Side-chain substitutions in a minibinder against an Ilyonectria histidine kinase

The binder covered a mostly helical surface, where a hydrophobic patch of methionine, phenylalanine and isoleucine lay among polar and acidic side chains. This surface belonged to a signal transduction histidine kinase from Ilyonectria, and the sequence used may represent a single domain.

Target: MRPDENKLGPIRAAGHAINVDTFAQILQMDDTPEHEFSGAIVFDFLAQTEQSFQSLNRYLEESDLHSLASLGSFMKGSGEMLGLMKFQESCKQLERYGNQLDDDDVSKLDEEFCLDQIRELSGRLKTDFAEVEGPLRAYYSQFRWQGDH

Starting binder, 87 residues: MAKKKDDKQIKDVEKLLDKAAKHLPKRLKKSKPAPKPAKHGKKKGPYDGDESDANAIIERLQKLIAFLDDQLDYLKKEEKRLRRKRR

Predicted starting complex, target first:
């Protein structure tokens, strides 16, 4: 079903971080006006990403670039599915540094340099996530089922 | 116990996958085309609008299912890795 344009305000206000057209396509899969199906997908993503940030910290402590690359790929897929443009790009950089590759895809980067870059990227990932978490929660707060606490 | 949190992530994705899989057969039933000899019919049915929207939703659901499968695969590998590190 098509989403109510008058309720997309929170998502449109975050259009620098959320592709509104991609997100609206997720909403069209819903068969109820409360968007319960898409909401389940979105809230699962929010919970999973909190767990992923804990894994990120652990892999950094372990200097485990292989696991950091896999985690980057995992989160990148979620950002791609939901249209989270800035979050997706930061996850792509996490995957790239975890694979020790430079932007040219030819040059191999030093392990300690990649770990340092991922430490800085960690803050940006959390900022990019916060930029979409608020608008996503604001969107679903407009519907009856948001009594989930 | 900590293992219950890992099980919850996997179970939550499995529930989403089940929901998506149930939505897909319902949509396929509505979009079932009768096989027609297009050459004999030669006419394009003027009923394509709702069928096109239904097919787009089906394609989106199929992509979502593939995505959830990939997530589940990752989470199961991660749970296995954490289990090996615990004593």
């Amino acid at each position: 079903m098509r989403p109510d344009e008058n309720k997309l305000g929170p998502i449109r206000a975050a259009g620098h971080a959320i592709n509104v057209d991609t997100f609206a396509q997720i909403l069209q899969m819903d068969d109820t006006p409360e968007h319960e199906f898409s909401g389940a997908i979105v809230f699962d993503f929010l919970a999973q990403t909190e767990q992923s940030f804990q894994s990120l910290n652990r892999y950094l402590e372990e200097s485990d670039l292989h696991s950091l690359a896999s985690l980057g790929s995992f989160m990148k897929g979620s950002g791609e599915m939901l249209g989270l443009m800035k979050f997706q790009e930061s996850c792509k950089q996490l995957e790239r540094y975890g694979n020790q590759l430079d932007d040219d895809d030819v040059s191999k980067l030093d392990e300690e340099f990649c770990l340092d870059q991922i430490r800085e990227l960690s803050g940006r990932l959390k900022t990019d996530f916060a930029e979409v978490e608020g608008p996503l929660r604001a969107y679903y707060s407009q519907f009856r089922w948001q009594g989930d606490h | 116990m900590a293992k219950k949190k890992d099980d919850k992530q996997i179970k939550d994705v499995e529930k989403l996958l089940d929901k998506a899989a149930k939505h897909l057969p319902k949509r396929l039933k509505k979009s079932k085309p009768a096989p027609k000899p297009a050459k004999h019919g030669k006419k394009k049915g003027p009923y394509d609008g709702d069928e096109s929207d239904a097919n787009a939703i089906i394609e989106r659901l199929q992509k979502l299912i593939a995505f959830l499968d990939d997530q589940l695969d990752y989470l199961k590998k991660e749970e296995k890795r954490l289990r090996r590190k615990r004593r």

The binder's first helix ran past the target's Phe37, Asp44 and Gln51, and its second crossed the target's Met29, Met81 and Phe74. All structures, and all verdicts on whether binding improved, worsened or held, came from computation rather than measurement. Each mutant was built on the best design so far and compared with it. Substitutions always refer to the binder.

1. The first mutant combined D12K, V13T and H40A. Binder Asp12 sat near the like-charged target Asp44, Val13 grazed target Asp44 and Gln48, and His40 had no steady contact. Predicted affinity fell, and the starting design stayed. Lys12 hardly reached the acid. Thr13 hydrogen-bonded to target Gln48 while binder Gln71 lost its bond there, so the new bond may merely have displaced an old one.

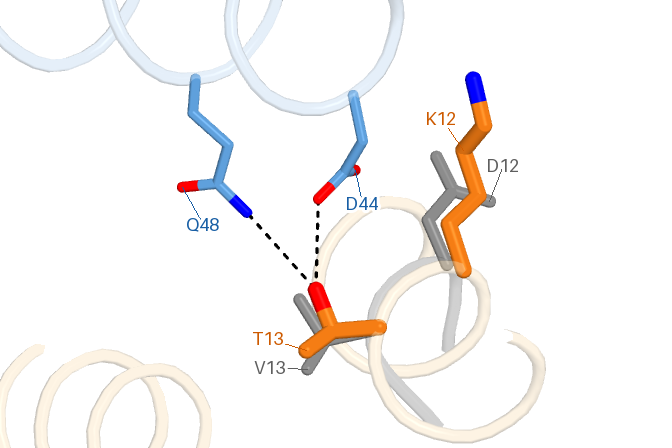
V13T and D12K beside target Asp44 and Gln48, with old side chains gray, new ones orange and target residues blue. Only one of the repeated predictions is pictured each time, with dashes for its possible hydrogen bonds; the text counts only contacts that most of the models share.

2. K63M, F67E and Q71V came next. Binder Lys63 had no steady partner, Phe67 rested on target Gly77, Ser78 and Met81, and Gln71 touched target Phe74 and hydrogen-bonded to target Gln48 and Ser78. The mutant ranked far lower and was dropped. No reliable pose emerged, but putting a charge on a largely nonpolar patch and removing hydrogen bonds were both plausible costs.

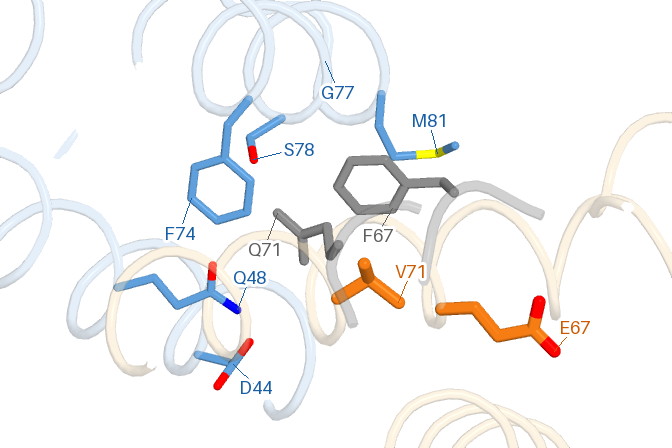
F67E and Q71V overlaid on the earlier pose, near target Gln48, Phe74, Ser78 and Met81.

3. Q9R and L61F replaced a glutamine lying against target Gln51 and a leucine against target Met29 and Phe37. The modelled interaction got stronger, and both were carried forward. Binder Arg9 hydrogen-bonded to target Gln48 and Ser52, although binder Gln71 lost its bond to Gln48. Phe61 kept the leucine's partners. Arginine's reach, fuller hydrophobic packing by the ring, or both could explain the gain.

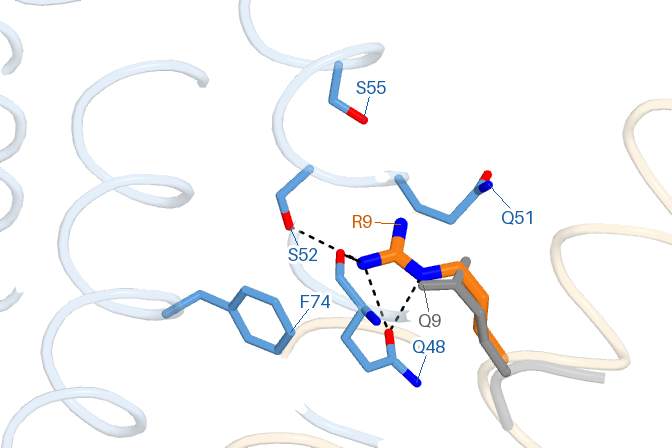
Q9R with target Gln48, Gln51 and Ser52.

4. This mutant carried H23Q, R60T and R81K. Binder His23 bonded to the target's Met29 backbone and touched its Asp31 and Phe37. Arg60 lay along target Gln25, Gln28 and Met29, while Arg81 paired with target Asp64 and bonded to target Ser67. Predicted affinity increased, making this the best design so far. Gln23 added a hydrogen bond to target Asp31, whereas Thr60 retained only the Met29 contact and Lys81 only the Ser67 bond. The amide may have suited the acidic loop, but no substitution was tested alone.

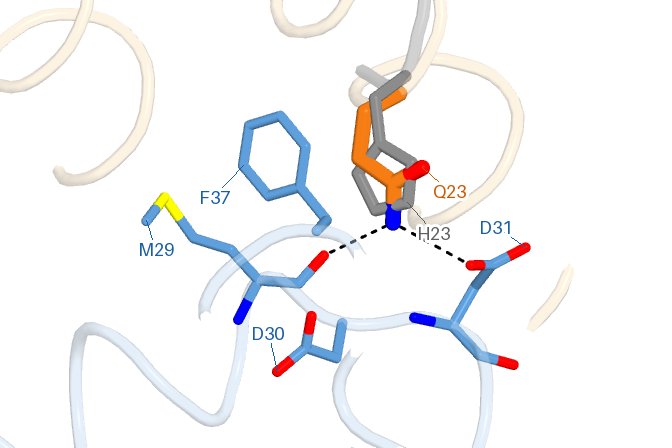
H23Q with target Met29, Asp31 and Phe37.

5. A2I, D53E and L68Y altered binder residues that had no steady target contact. The ranking was about the same, and none was kept. Glu53 formed a salt bridge with target Arg2 and Tyr68 brushed target Ile41, but binder Gln23 lost its hydrogen bonds. Gains and losses may have cancelled.

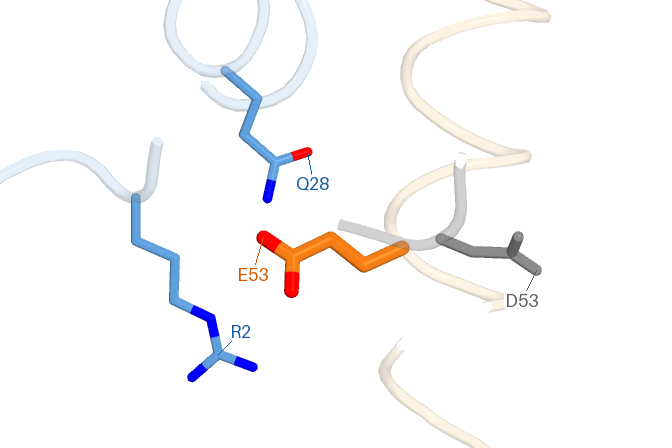
D53E near target Arg2 and Gln28.

6. L68Y returned with R27F and Q71D. Binder Arg27 had touched target Met29 and bonded to the backbone of target Gln28 and Asp30, Leu68 was free, and Gln71 lay against target Phe74. The mutant ranked lower and was discarded. The pose shifted, with Tyr68 meeting target Ile41 and Phe27 losing the backbone bonds. Asp71 still touched target Phe74, where a carboxylate was probably a poor neighbor for the ring.

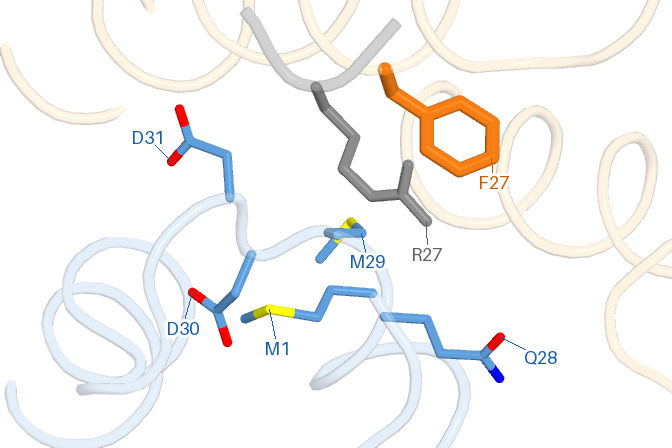
R27F near target Gln28, Met29 and Asp30.

7. R9A was paired with T60N. In the best design so far, binder Arg9 formed a salt bridge with target Asp44 and lay along target Gln48 and Gln51, while Thr60 touched target Met29. Predicted affinity decreased, so neither was retained. Asn60 preserved its contact, but Ala9 only skimmed target Gln51. Losing the arginine's charge and reach was the likelier cause.

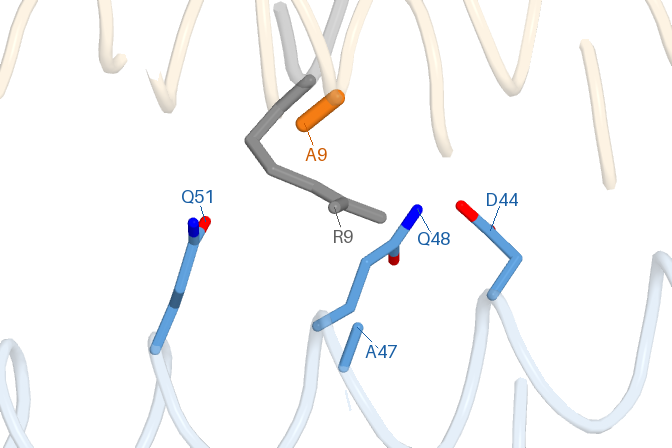
R9A with target Asp44, Gln48 and Gln51.

8. K5Q, R27F and F67L changed a lysine grazing target Gln51 and Gln54, the arginine bonded to the target's backbone, and the ring on target Gly77, Ser78 and Met81. Predicted affinity held roughly level, and the design was left unchanged. Gln5 settled against target Gln51, Phe27 against Met29, and Leu67 against Gly77 and Met81. Arg27's bonds thus looked dispensable, pointing toward Q71D, or the combination, in mutant 6.

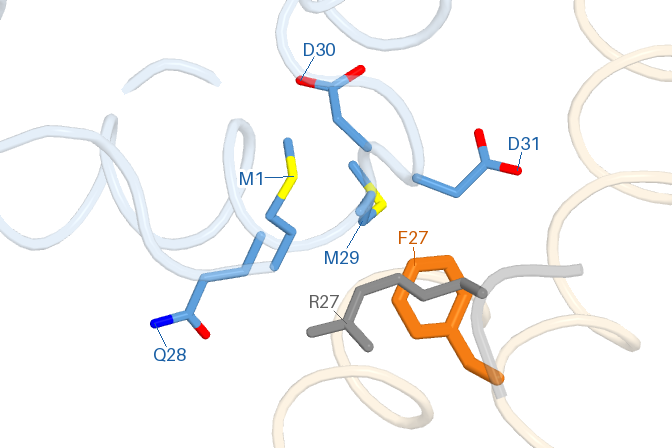
R27F beside target Gln28, Met29 and Asp31.

9. R9H, D12A and Y47F replaced the arginine paired with target Asp44, the aspartate near that same acid, and a loop tyrosine without steady contacts. The modelled interaction got weaker, and the mutant was set aside. His9 offered target Asp44 a hydrogen bond in place of the salt bridge, and Ala12 scarcely reached it. Removing a like charge apparently could not compensate for a shorter, mostly neutral side chain at position 9.

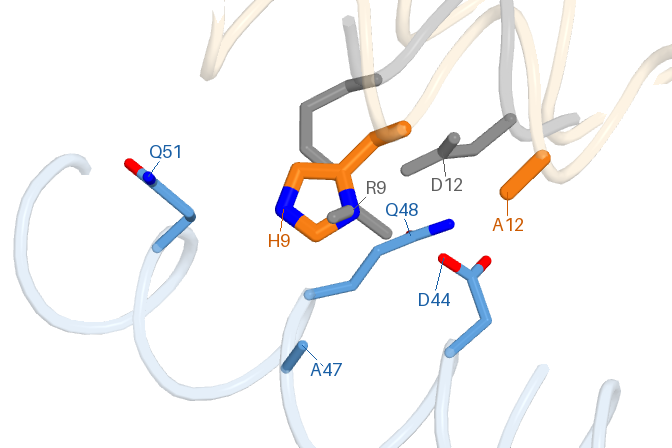
R9H and D12A near target Asp44, Ala47 and Gln48.

10. K5Q and D12K revisited the lysine at the edge of target Gln51 and Gln54 and the aspartate near target Asp44. The mutant ranked about the same and was not adopted. Gln5 had no steady contact, and Lys12 made no salt bridge, perhaps explaining why reversing the charge brought no benefit. This cast suspicion on V13T or H40A in mutant 1, though that background differed.

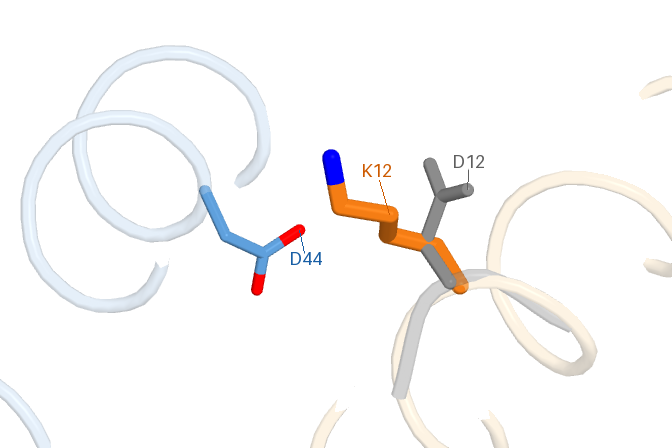
D12K beside target Asp44.

11. A2I and D53E, both at binder positions lacking steady contacts, were tried without L68Y. Predicted affinity was essentially unchanged, and neither was carried forward. Ile2 found no partner, while Glu53 again paired with target Arg2. A salt bridge between flexible loops probably gained little over contact with water.

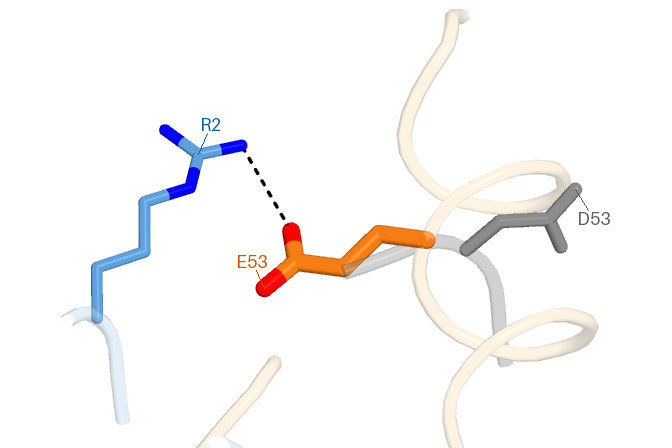
D53E with target Arg2.

12. Q23F, K63I and K81T were made together. Binder Gln23 bonded to target Asp31 and the Met29 backbone, Lys63 grazed target Met81, and Lys81 bonded to target Ser67. The mutant ranked lower and was dropped. Phe23 lay against target Asp30, Asp31 and Phe37 without those bonds, Ile63 remained marginal, and Thr81 lost contact. Either loss of polar partners could have been responsible.

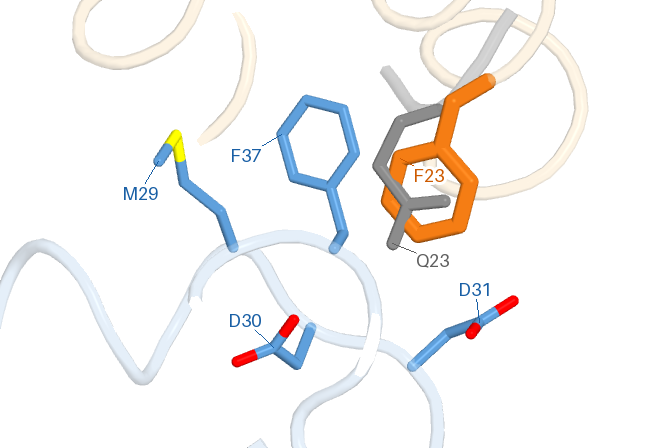
Q23F with target Met29, Asp30, Asp31 and Phe37.

13. V13I, A20L and F67I altered a valine grazing target Asp44, an alanine against target Phe37, and the ring over target Gly77, Ser78 and Met81. Predicted affinity fell sharply, and the mutant was discarded. Ile13 stayed peripheral, Leu20 still met target Phe37, and Ile67 exchanged target Ser78 for Glu80. These contacts did not explain so large a fall. Leu20 may have crowded the interface, or β-branched isoleucine may have suited helical position 67 less well than leucine.

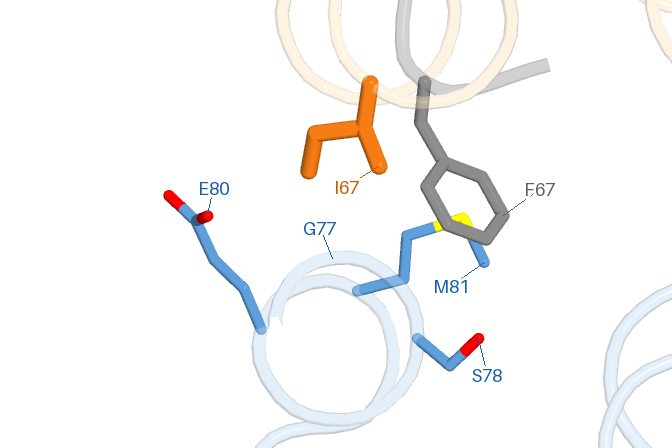
F67I with target Gly77, Ser78, Glu80 and Met81.

14. Q23E, K30A and Y74R replaced the glutamine bonded to target Asp31, a lysine touching that acid, and a tyrosine spread over target Ser70, Leu71 and Phe74. The modelled interaction weakened, so none was kept. Glu23 lost its hydrogen bonds and faced a like charge, while Ala30 lost contact. Arg74 bonded to target Ser70 and kept the other partners. Repulsion at position 23 was a plausible cause, as was losing the aromatic ring.

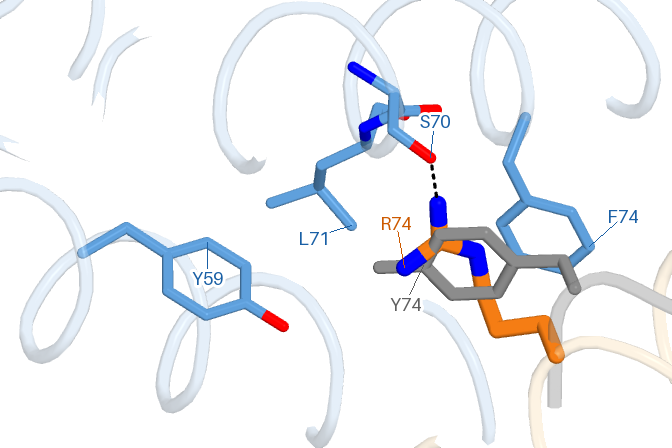
Y74R with target Ser70, Leu71 and Phe74.

15. K30A reappeared with K5E and L68M. Binder Lys30 touched target Asp31, Lys5 skimmed target Gln51 and Gln54, and Leu68 had no steady partner. The ranking hardly moved, and the best design so far stood. Glu5 and Ala30 made only glancing contacts and Met68 none, suggesting that these positions contributed little and that Q23E or Y74R mattered more in mutant 14.

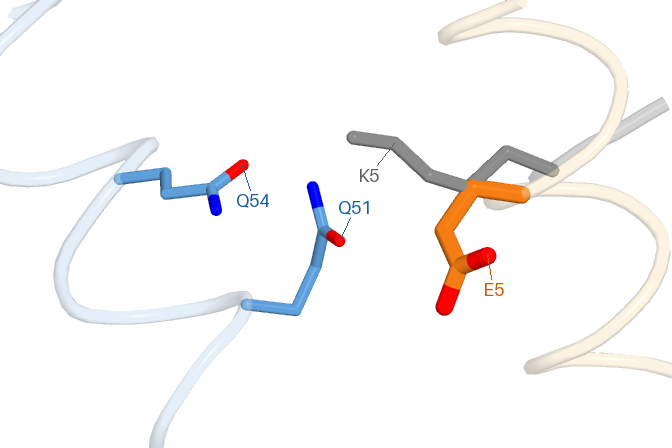
K5E near target Gln51 and Gln54.

16. S52V, K63R and F67L changed a loop serine without steady contacts, the lysine grazing target Met81, and the ring on target Gly77, Ser78 and Met81. Predicted affinity stayed about level, and the substitutions were not retained. Val52 remained free, Arg63 leaned on target Met81, and Leu67 kept all the ring's partners. Position 67 evidently did not require an aromatic side chain.

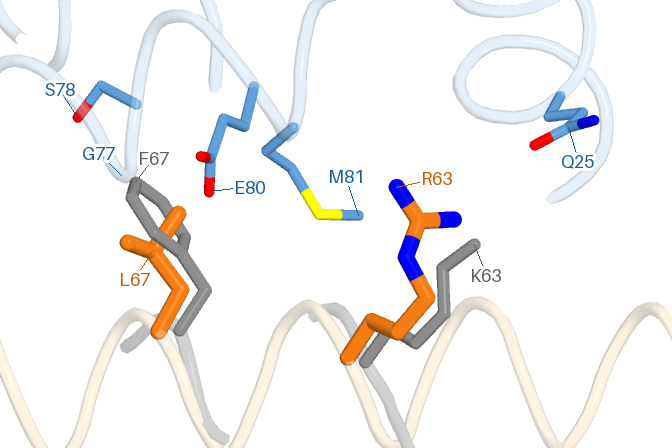
F67L and K63R near target Gly77, Ser78 and Met81.

The best design overall was mutant 4, carrying Q9R, H23Q, R60T, L61F and R81K. It ranked above the start and had a confidently predicted interface.

Final binder: MAKKKDDKRIKDVEKLLDKAAKQLPKRLKKSKPAPKPAKHGKKKGPYDGDESDANAIIETFQKLIAFLDDQLDYLKKEEKKLRRKRR

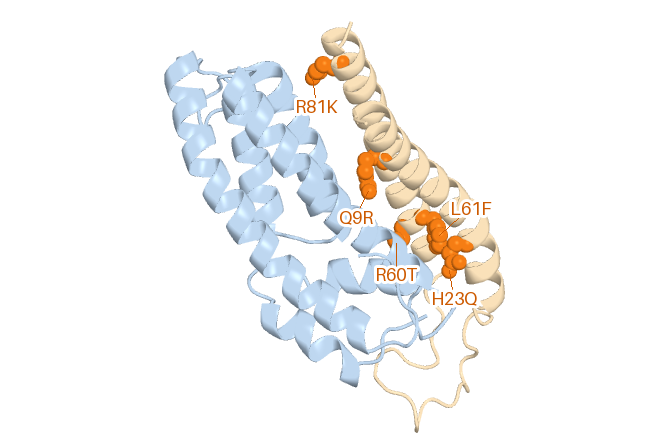
The final complex, with the target pale blue, the binder pale orange and side chains differing from the start as orange spheres.

The predictions favored a hydrophobic center with well-matched polar edges. Binder Leu16, Ala20, Phe61 and Leu64 together covered target Met29, Phe37, Ile41 and Met81. Phenylalanine or leucine suited binder position 67, over target Gly77 and Met81, while binder Gln71, Tyr74 and Leu75 surrounded target Phe74. At the edges, the favored choices were a long cation, arginine, at position 9 for target Asp44 and Gln48, and a neutral hydrogen-bonding glutamine at 23 for target Asp31 and the Met29 backbone. Binder Glu78, Lys81 and Lys85 supplied polar partners for target Tyr59, Ser67 and Glu62.

With the caution that substitutions came in groups, the predictions argued against shorter residues at binder position 9, acids at 23, 67 or 71, and phenylalanine at 23. Extra bulk at 20 and β-branching at 13 or 67 were also suspect. Charge reversal at 12 and an added salt bridge from the binder's loop brought no predicted gain.